Designing a minibinder for a RelE/ParE family toxin

How does a small protein hold on to a surface where oily side chains lie among arginines and lysines? Those long residues offer both a hydrocarbon stem and a charged tip, and a binder has to accommodate each. This is the problem posed by the helices and neighboring strand of our target, a type II toxin-antitoxin system RelE/ParE family toxin from Lewinellaceae.

The target sequence: MVGQPFRVSFSRKFRDRLKEIYDYTRRSASPAVATKVLNGIREEAQKLEKLPSSRPIYPGSEPLESEVRYTSVWSYKIIFEVIPSQMLVRILTIRHDAEDPETVLGDLE

The starting binder, of 84 residues: DEEEEEEMSLADFILLLIEIVREYFDSNGDDVWADFAKDNGRSAEALRSWWKAFEEELEKALSDDDASEERLLRFFLQFLENLA

The two are predicted to dock like this:
């Protein structure tokens, strides 16, 4: 019994955050580094097609009605919801490790 | 208001990546290409030529309504690998 891969979708907040990450990284490092960072984020998100529930629960999300987990790429955490009934991973947002986790949790609500 | 909450797929993510990079290069001059090439040990002329060919392919694909997003991704990812 091998499960089908999950579909991966991305919220508007995540899309806006990608643009912010690109702008920040190209100014602080270079456009080449920024492009590699965004592609690395895409690669990590694509891996969630398989076994998304093997990733850890996002700390502090346990009171939410949904299964919220995270995975890491460089200094970022991709925060996503697993919706097994739809075979769907919905990526909710992405945060830099230096950001306050409590602020991120408020954005999820 | 009905354009809100639009779901973005992995294919849409690839297209967004391409758009972000294109807007950056379109809005900046030769200095951007020189910086990009220097960071990756490549010829700025070669990278500019590759990007121009890629943009022509992208415009054709969007114009023909029969774009292969997988082909565009593969071509774009080869560009990124050549930066390493």
């Amino acid at each position: 019994m091998v499960g089908q891969p999950f579909r991966v979708s991305f919220s508007r907040k995540f899309r806006d955050r990608l643009k912010e990450i690109y702008d920040y990284t190209r100014r602080s490092a270079s456009p080449a580094v920024a492009t590699k960072v965004l592609n690395g984020i895409r690669e990590e998100a694509q891996k969630l097609e398989k076994l998304p529930s093997s990733r850890p629960i996002y700390p502090g999300s346990e009171p939410l009605e949904s299964e919220v987990r995270y995975t890491s790429v460089w200094s970022y955490k991709i925060i996503f919801e697993v919706i097994p009934s739809q075979m769907l991973v919905r990526i909710l947002t992405i945060r830099h490790d230096a950001e306050d986790p409590e602020t991120v949790l408020g954005d999820l609500e | 208001d009905e354009e809100e909450e639009e779901e973005m797929s992995l294919a849409d993510f690839i297209l967004l990546l391409i758009e972000i990079v294109r807007e950056y290069f379109d809005s900046n001059g030769d200095d951007v290409w020189a910086d990009f090439a220097k960071d990756n040990g490549r010829s700025a002329e070669a990278l500019r030529s590759w990007w121009k060919a890629f943009e022509e392919e992208l415009e054709k694909a969007l114009s023909d309504d029969d774009a292969s997003e997988e082909r565009l991704l593969r071509f774009f990812l080869q560009f990124l690998e050549n930066l390493a």

All structures and outcomes here are computed predictions, not experimental measurements. Each round alters the best binder so far, called the reference, and is judged against it.

Binder Leu16 rests against target Arg15. What happens if we change leucine 16 to isoleucine? The design ranks worse, and no reliable bound arrangement emerges. Isoleucine branches next to the backbone, which may suit this first helix poorly.

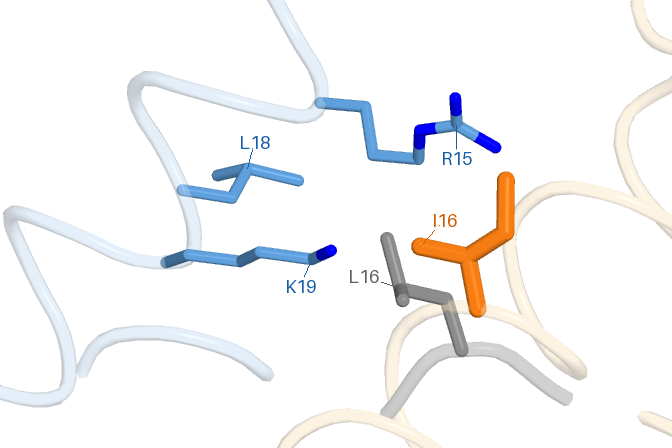
Leucine 16 to isoleucine, with the old side chain gray, the new one orange, and target Arg15, Leu18 and Lys19 blue. Only one of the repeated predictions is pictured each time, with dashes for its possible hydrogen bonds; the text goes by what most predictions agree on, which may be fewer bonds.

In the binder's opening loop, Glu6 grazes target Phe10 and Arg15, while Asp39 in its second helix hydrogen bonds to target Ser30. What of glutamate 6 to glycine with aspartate 39 to valine? The pair ranks far better and becomes the reference. The backbone of Gly6 hydrogen bonds to target Ser9 and to the backbone of Phe10, while Val39 makes no lasting contact. Glycine's flexibility may let the loop settle along the target strand, though neither substitution is tested alone.

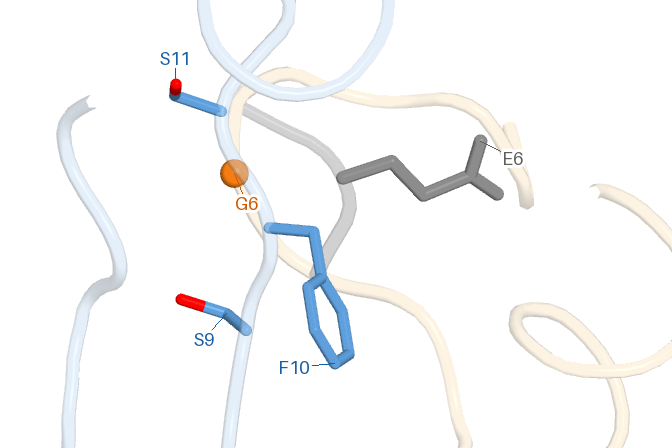
Glutamate 6 to glycine by target Ser9, Phe10 and Ser11, with the old binder overlaid on the new pose.

Binder Tyr24 lies against target Arg26 and Pro31, and binder Phe36 also meets that proline. How do tyrosine 24 to aspartate and phenylalanine 36 to histidine fare? They are computed to be unfavorable. Asp24 gains a salt bridge to target Arg26 and a hydrogen bond to Tyr22, and His36 touches target Pro31 and Ala32. But binder Ile20 and Val21 lose packing, which may outweigh those gains.

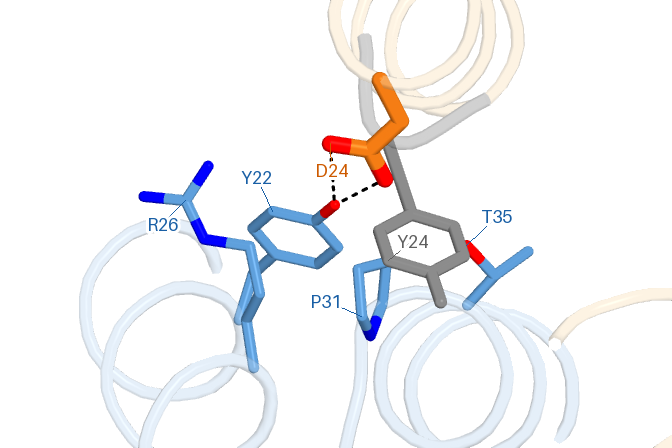
Tyrosine 24 to aspartate by target Tyr22, Arg26 and Pro31, with the old binder overlaid.

Binder Phe76, in the fourth helix, covers target Thr35 and Asn39. What if phenylalanine 76 to histidine accompanies leucine 16 to arginine, beside target Arg15? This is predicted to destabilize the complex greatly, and the binder cannot be placed with confidence. Repulsion between arginines and a less oily ring could both contribute.

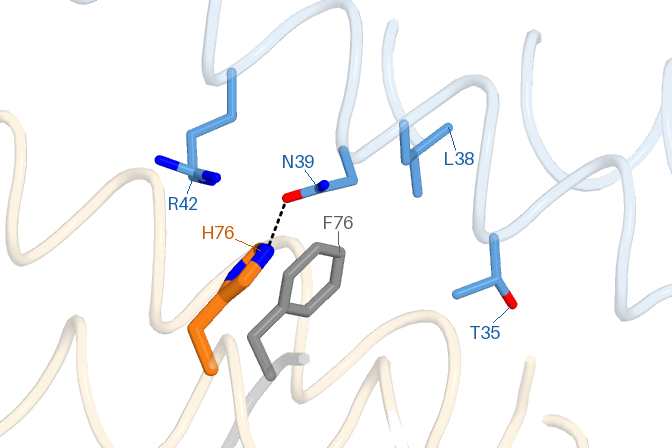
Phenylalanine 76 to histidine by target Thr35, Leu38, Asn39 and Arg42.

Farther along, binder Leu80 meets target Thr35, Lys36 and Asn39, and binder Leu83 meets target Ala32. What about leucine 80 to tyrosine with leucine 83 to isoleucine? The design ranks far worse. Tyr80 keeps the same partners and Ile83 moves to target Thr35, which binder Phe76 no longer touches. The new shapes may disturb their neighbors' fit.

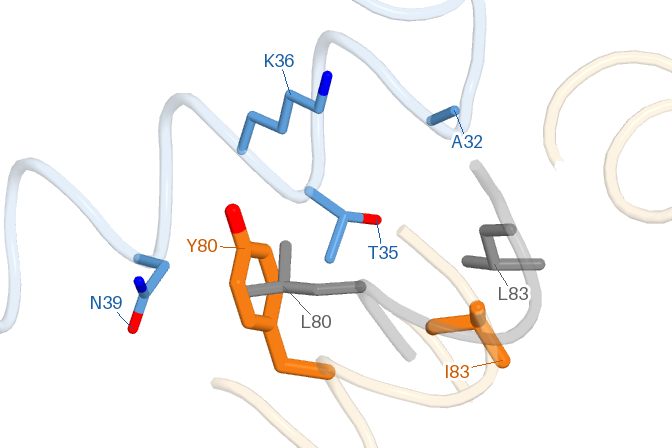
Leucine 80 to tyrosine and leucine 83 to isoleucine by target Ala32, Thr35, Lys36 and Asn39.

What does tyrosine 24 to aspartate do alone, replacing the ring against target Arg26 and Pro31? It is expected to hurt. The salt bridge to Arg26 and hydrogen bond to target Tyr22 appear again, but contact with Pro31 goes. Exposed polar bonds compete with water and probably cannot repay the lost packing.

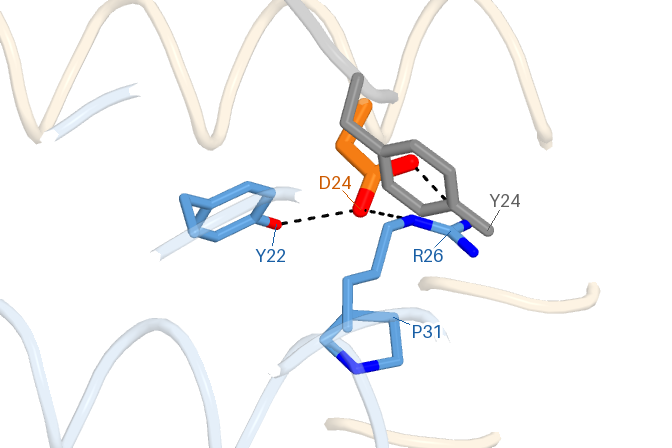
Tyrosine 24 to aspartate by target Tyr22, Arg26 and Pro31.

Binder Leu73 leans on target Arg42. How does leucine 73 to tryptophan turn out? It is computed to be strongly unfavorable. With no dependable structure to inspect, we can only suspect that the double ring is too bulky.

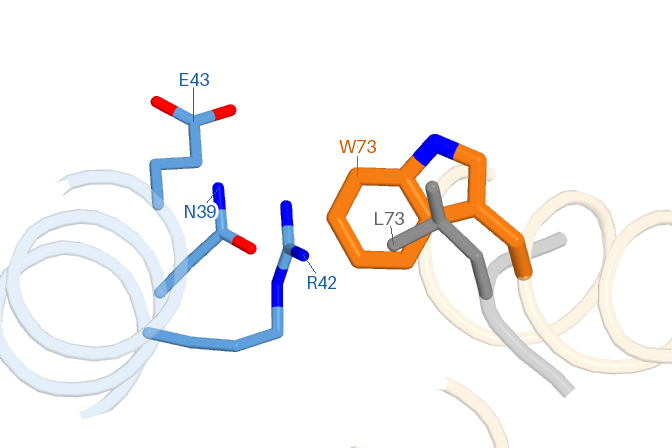
Leucine 73 to tryptophan by target Asn39, Arg42 and Glu43.

Binder Ile20 nestles among target Leu18, Lys19, Tyr22 and Leu38. What follows from isoleucine 20 to tyrosine, together with tyrosine 24 to tryptophan over target Arg26 and Pro31? The result ranks worse. The binder shifts, with Tyr20 keeping only target Tyr22 and Leu38, and Trp24 lying on target Pro31 and Ala32. The larger rings may push the helix out of its seat.

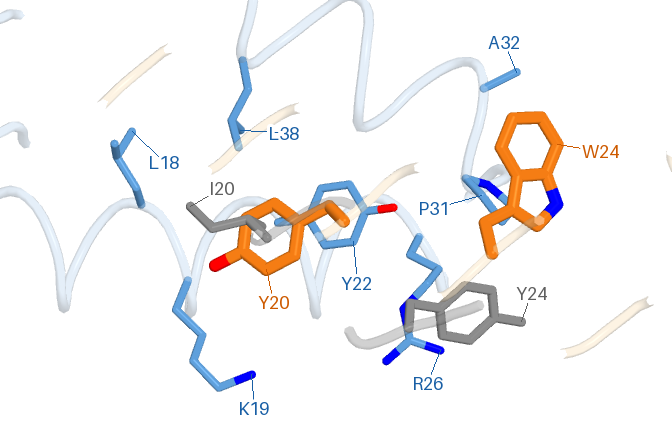
Isoleucine 20 to tyrosine and tyrosine 24 to tryptophan by target Tyr22, Pro31, Ala32 and Leu38.

Binder Leu10 touches target Gln46. What if leucine 10 to valine joins isoleucine 20 to valine, in that same cluster around target Leu18? The pair is expected to hurt badly and yields no trustworthy pose. Each side chain loses a carbon and may fall short of its partners.

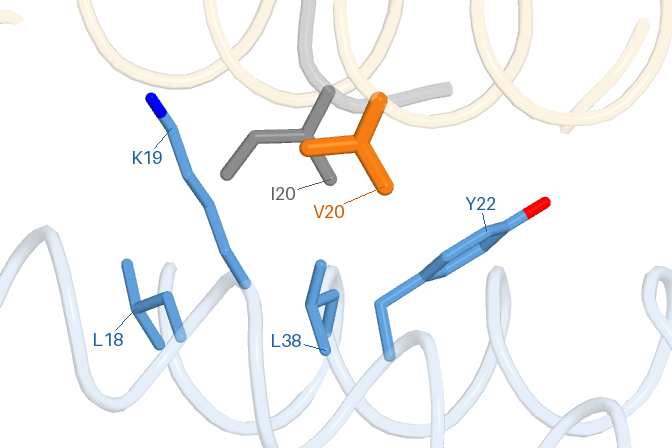
Isoleucine 20 to valine by target Leu18, Lys19, Tyr22 and Leu38.

And tyrosine 24 to glutamine, putting a neutral amide where the ring meets target Arg26 and Pro31? This is predicted to destabilize the complex. Gln24 retains only the proline, the pose moves, and binder Ile20 leaves target Leu18 and Lys19. Tyrosine's ring seems to help position the helix.

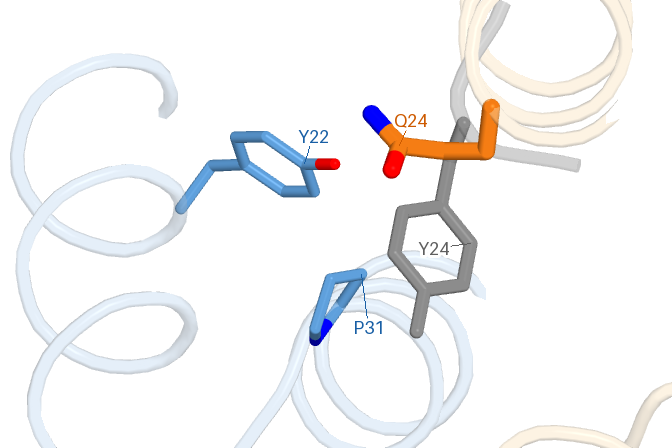
Tyrosine 24 to glutamine by target Tyr22 and Pro31, with the old binder overlaid.

Binder Leu17 and Leu73 both press on target Arg42, and the former also reaches target Leu38. What do leucine 17 to glutamine and leucine 73 to aspartate bring? The design ranks far worse. Gln17 hydrogen bonds to the arginine and Asp73 pairs with its charge, yet binder Ile20, Phe76 and Leu80 lose contacts. Stripping water from these polar groups may cost more than their bonds return.

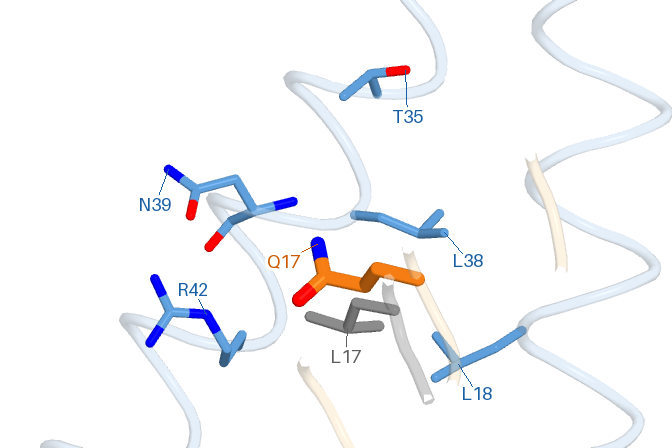
Leucine 17 to glutamine by target Leu18, Leu38 and Arg42.

Back at the binder leucine resting on target Arg15, what does leucine 16 to tyrosine do? It is predicted to stabilize the complex and is carried into the new reference. Tyr16 still lies against Arg15 and adds a hydrogen bond to its backbone, while binder Gly6 and Met8 also gain contact with that arginine. A ring tipped with a hydroxyl apparently supplies a polar bond without sacrificing packing.

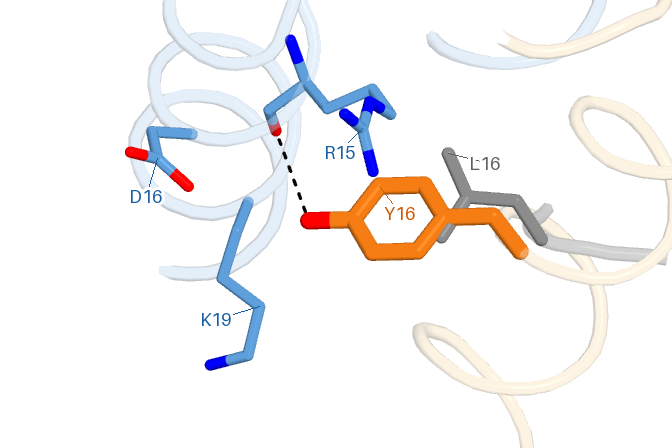
Leucine 16 to tyrosine by target Arg15, Asp16 and Lys19.

Binder Asp31, in the second helix, has no persistent target contact. What should we expect of aspartate 31 to glutamate? It is computed to be highly unfavorable. Glu31 finds no partner either, and binder Glu23 loses its salt bridge to target Lys19. The contacts do not readily explain so large an effect.

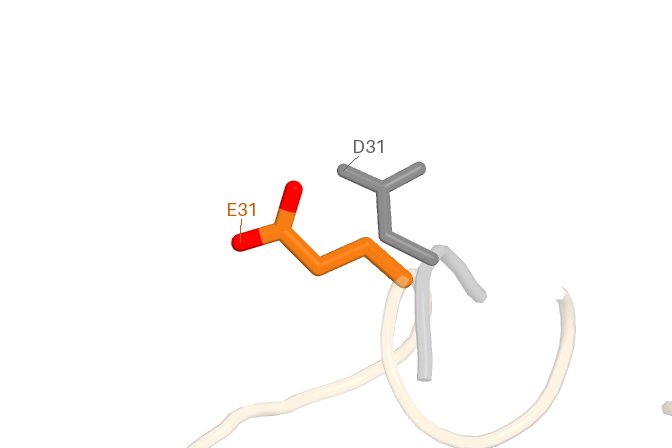
Aspartate 31 to glutamate, with no target residue close enough to draw.

Binder Asp35 likewise has no regular partner on the target. How about aspartate 35 to serine? It ranks far worse. Ser35 stays unengaged, binder Phe36 reaches target Pro31, and the same salt bridge disappears. The cause is unclear and might lie in the binder's own fold.

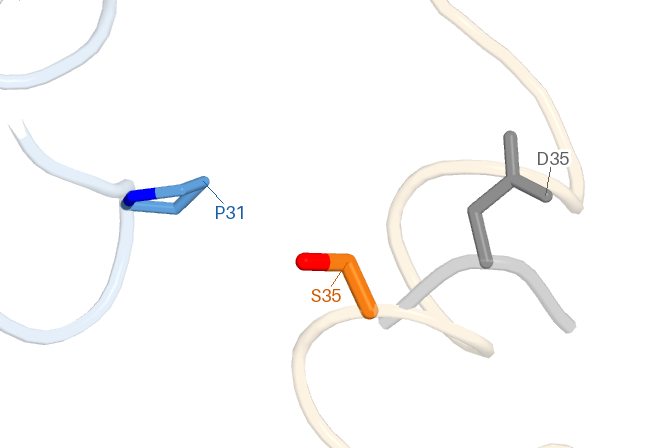
Aspartate 35 to serine near target Pro31.

Binder Glu3 sits in the opening loop, with no settled target contact. Does glutamate 3 to proline matter? The design ranks about the same, so the reference stays. Pro3 only brushes target Arg90, and this end of the chain is probably loose enough to accept it.

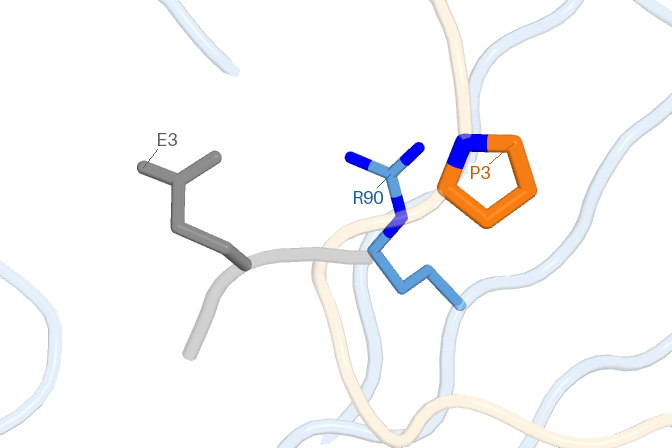
Glutamate 3 to proline near target Arg90, with the old binder overlaid.

Binder Val39 has no firm target contact, and binder Leu77 just skims target Asn39. What of valine 39 to leucine with leucine 77 to glutamate? They are expected to hurt greatly. Leu39 remains unengaged and Glu77 grazes target Arg42, while binder Glu23, Leu73 and Phe76 lose contacts. A charge among oily neighbors may unsettle the fourth helix.

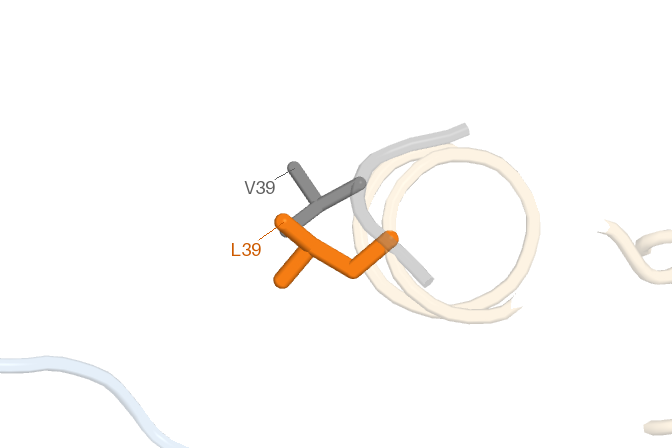
Valine 39 to leucine, with the old binder overlaid and no target residue close enough to draw.

What happens over target Thr35 and Asn39 when we change phenylalanine 76 to leucine? The design ranks worse. Leu76 keeps no steady hold on the target, the pose shifts, and binder Leu17 and Leu73 leave target Arg42. The ring's reach seems to matter, beyond its oiliness.

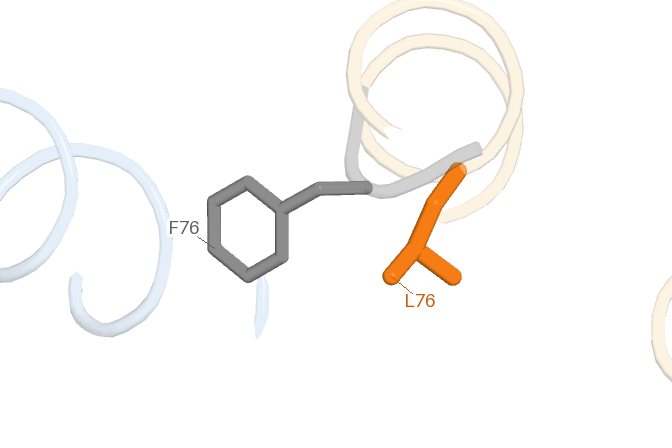
Phenylalanine 76 to leucine, with the old binder overlaid and no target residue close enough to draw.

With binder Tyr16 now present, how does tyrosine 24 to aspartate fare at target Arg26 and Pro31? It is predicted to destabilize the complex severely. Asp24 again bonds to target Tyr22 and Arg26 but leaves the proline, and binder Glu23 loses its salt bridge. Once more, polar bonds appear a poor trade for the ring.

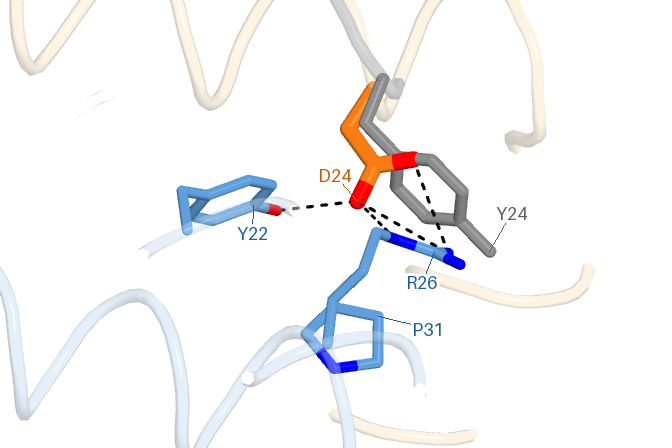
Tyrosine 24 to aspartate by target Tyr22, Arg26 and Pro31.

In this reference, binder Phe36 has no lasting target contact. What if phenylalanine 36 to histidine accompanies leucine 77 to glutamate, at the fringe of target Asn39? The pair is computed to be very unfavorable. Neither new residue engages the target steadily, so the contacts leave this unexplained. Both substitutions remove oily side chains that may support the binder's core.

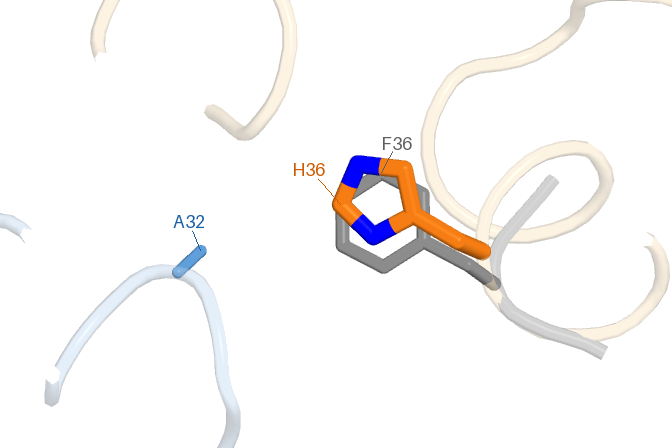
Phenylalanine 36 to histidine near target Ala32.

The best design overall carries glutamate 6 to glycine, leucine 16 to tyrosine and aspartate 39 to valine. It ranks far better than the start, and its interface is predicted with confidence.

Its sequence: DEEEEGEMSLADFILYLIEIVREYFDSNGDDVWADFAKVNGRSAEALRSWWKAFEEELEKALSDDDASEERLLRFFLQFLENLA

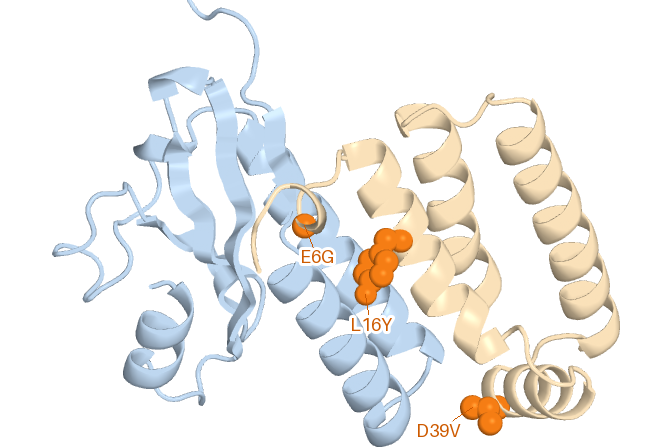
The final complex, with the target pale blue, the binder pale orange, and side chains that differ from the start as orange spheres.

So what does this target want? The predictions favor a binder loop that offers its backbone, with Gly6 hydrogen bonding to target Arg12 and Arg15, and Met8 to target Phe10. Along the binder's first helix they favor oily side chains at Leu10, Leu17 and Ile20, beside the well-packed but unvaried Phe13. Tyrosines suit position 16, against target Arg15, and position 24, against target Arg26 and Pro31, while binder Glu23 pairs with target Lys19. On the binder's fourth helix they favor an aromatic ring at 76 and leucines at 73, 80 and 83.

The predictions disfavor trading this packing for salt bridges, resizing the snug side chains other than at position 16, and assuming that binder residues off the interface, such as Asp31 and Asp35, are free to change. Polar bonds are expected to help most when the packing around them survives.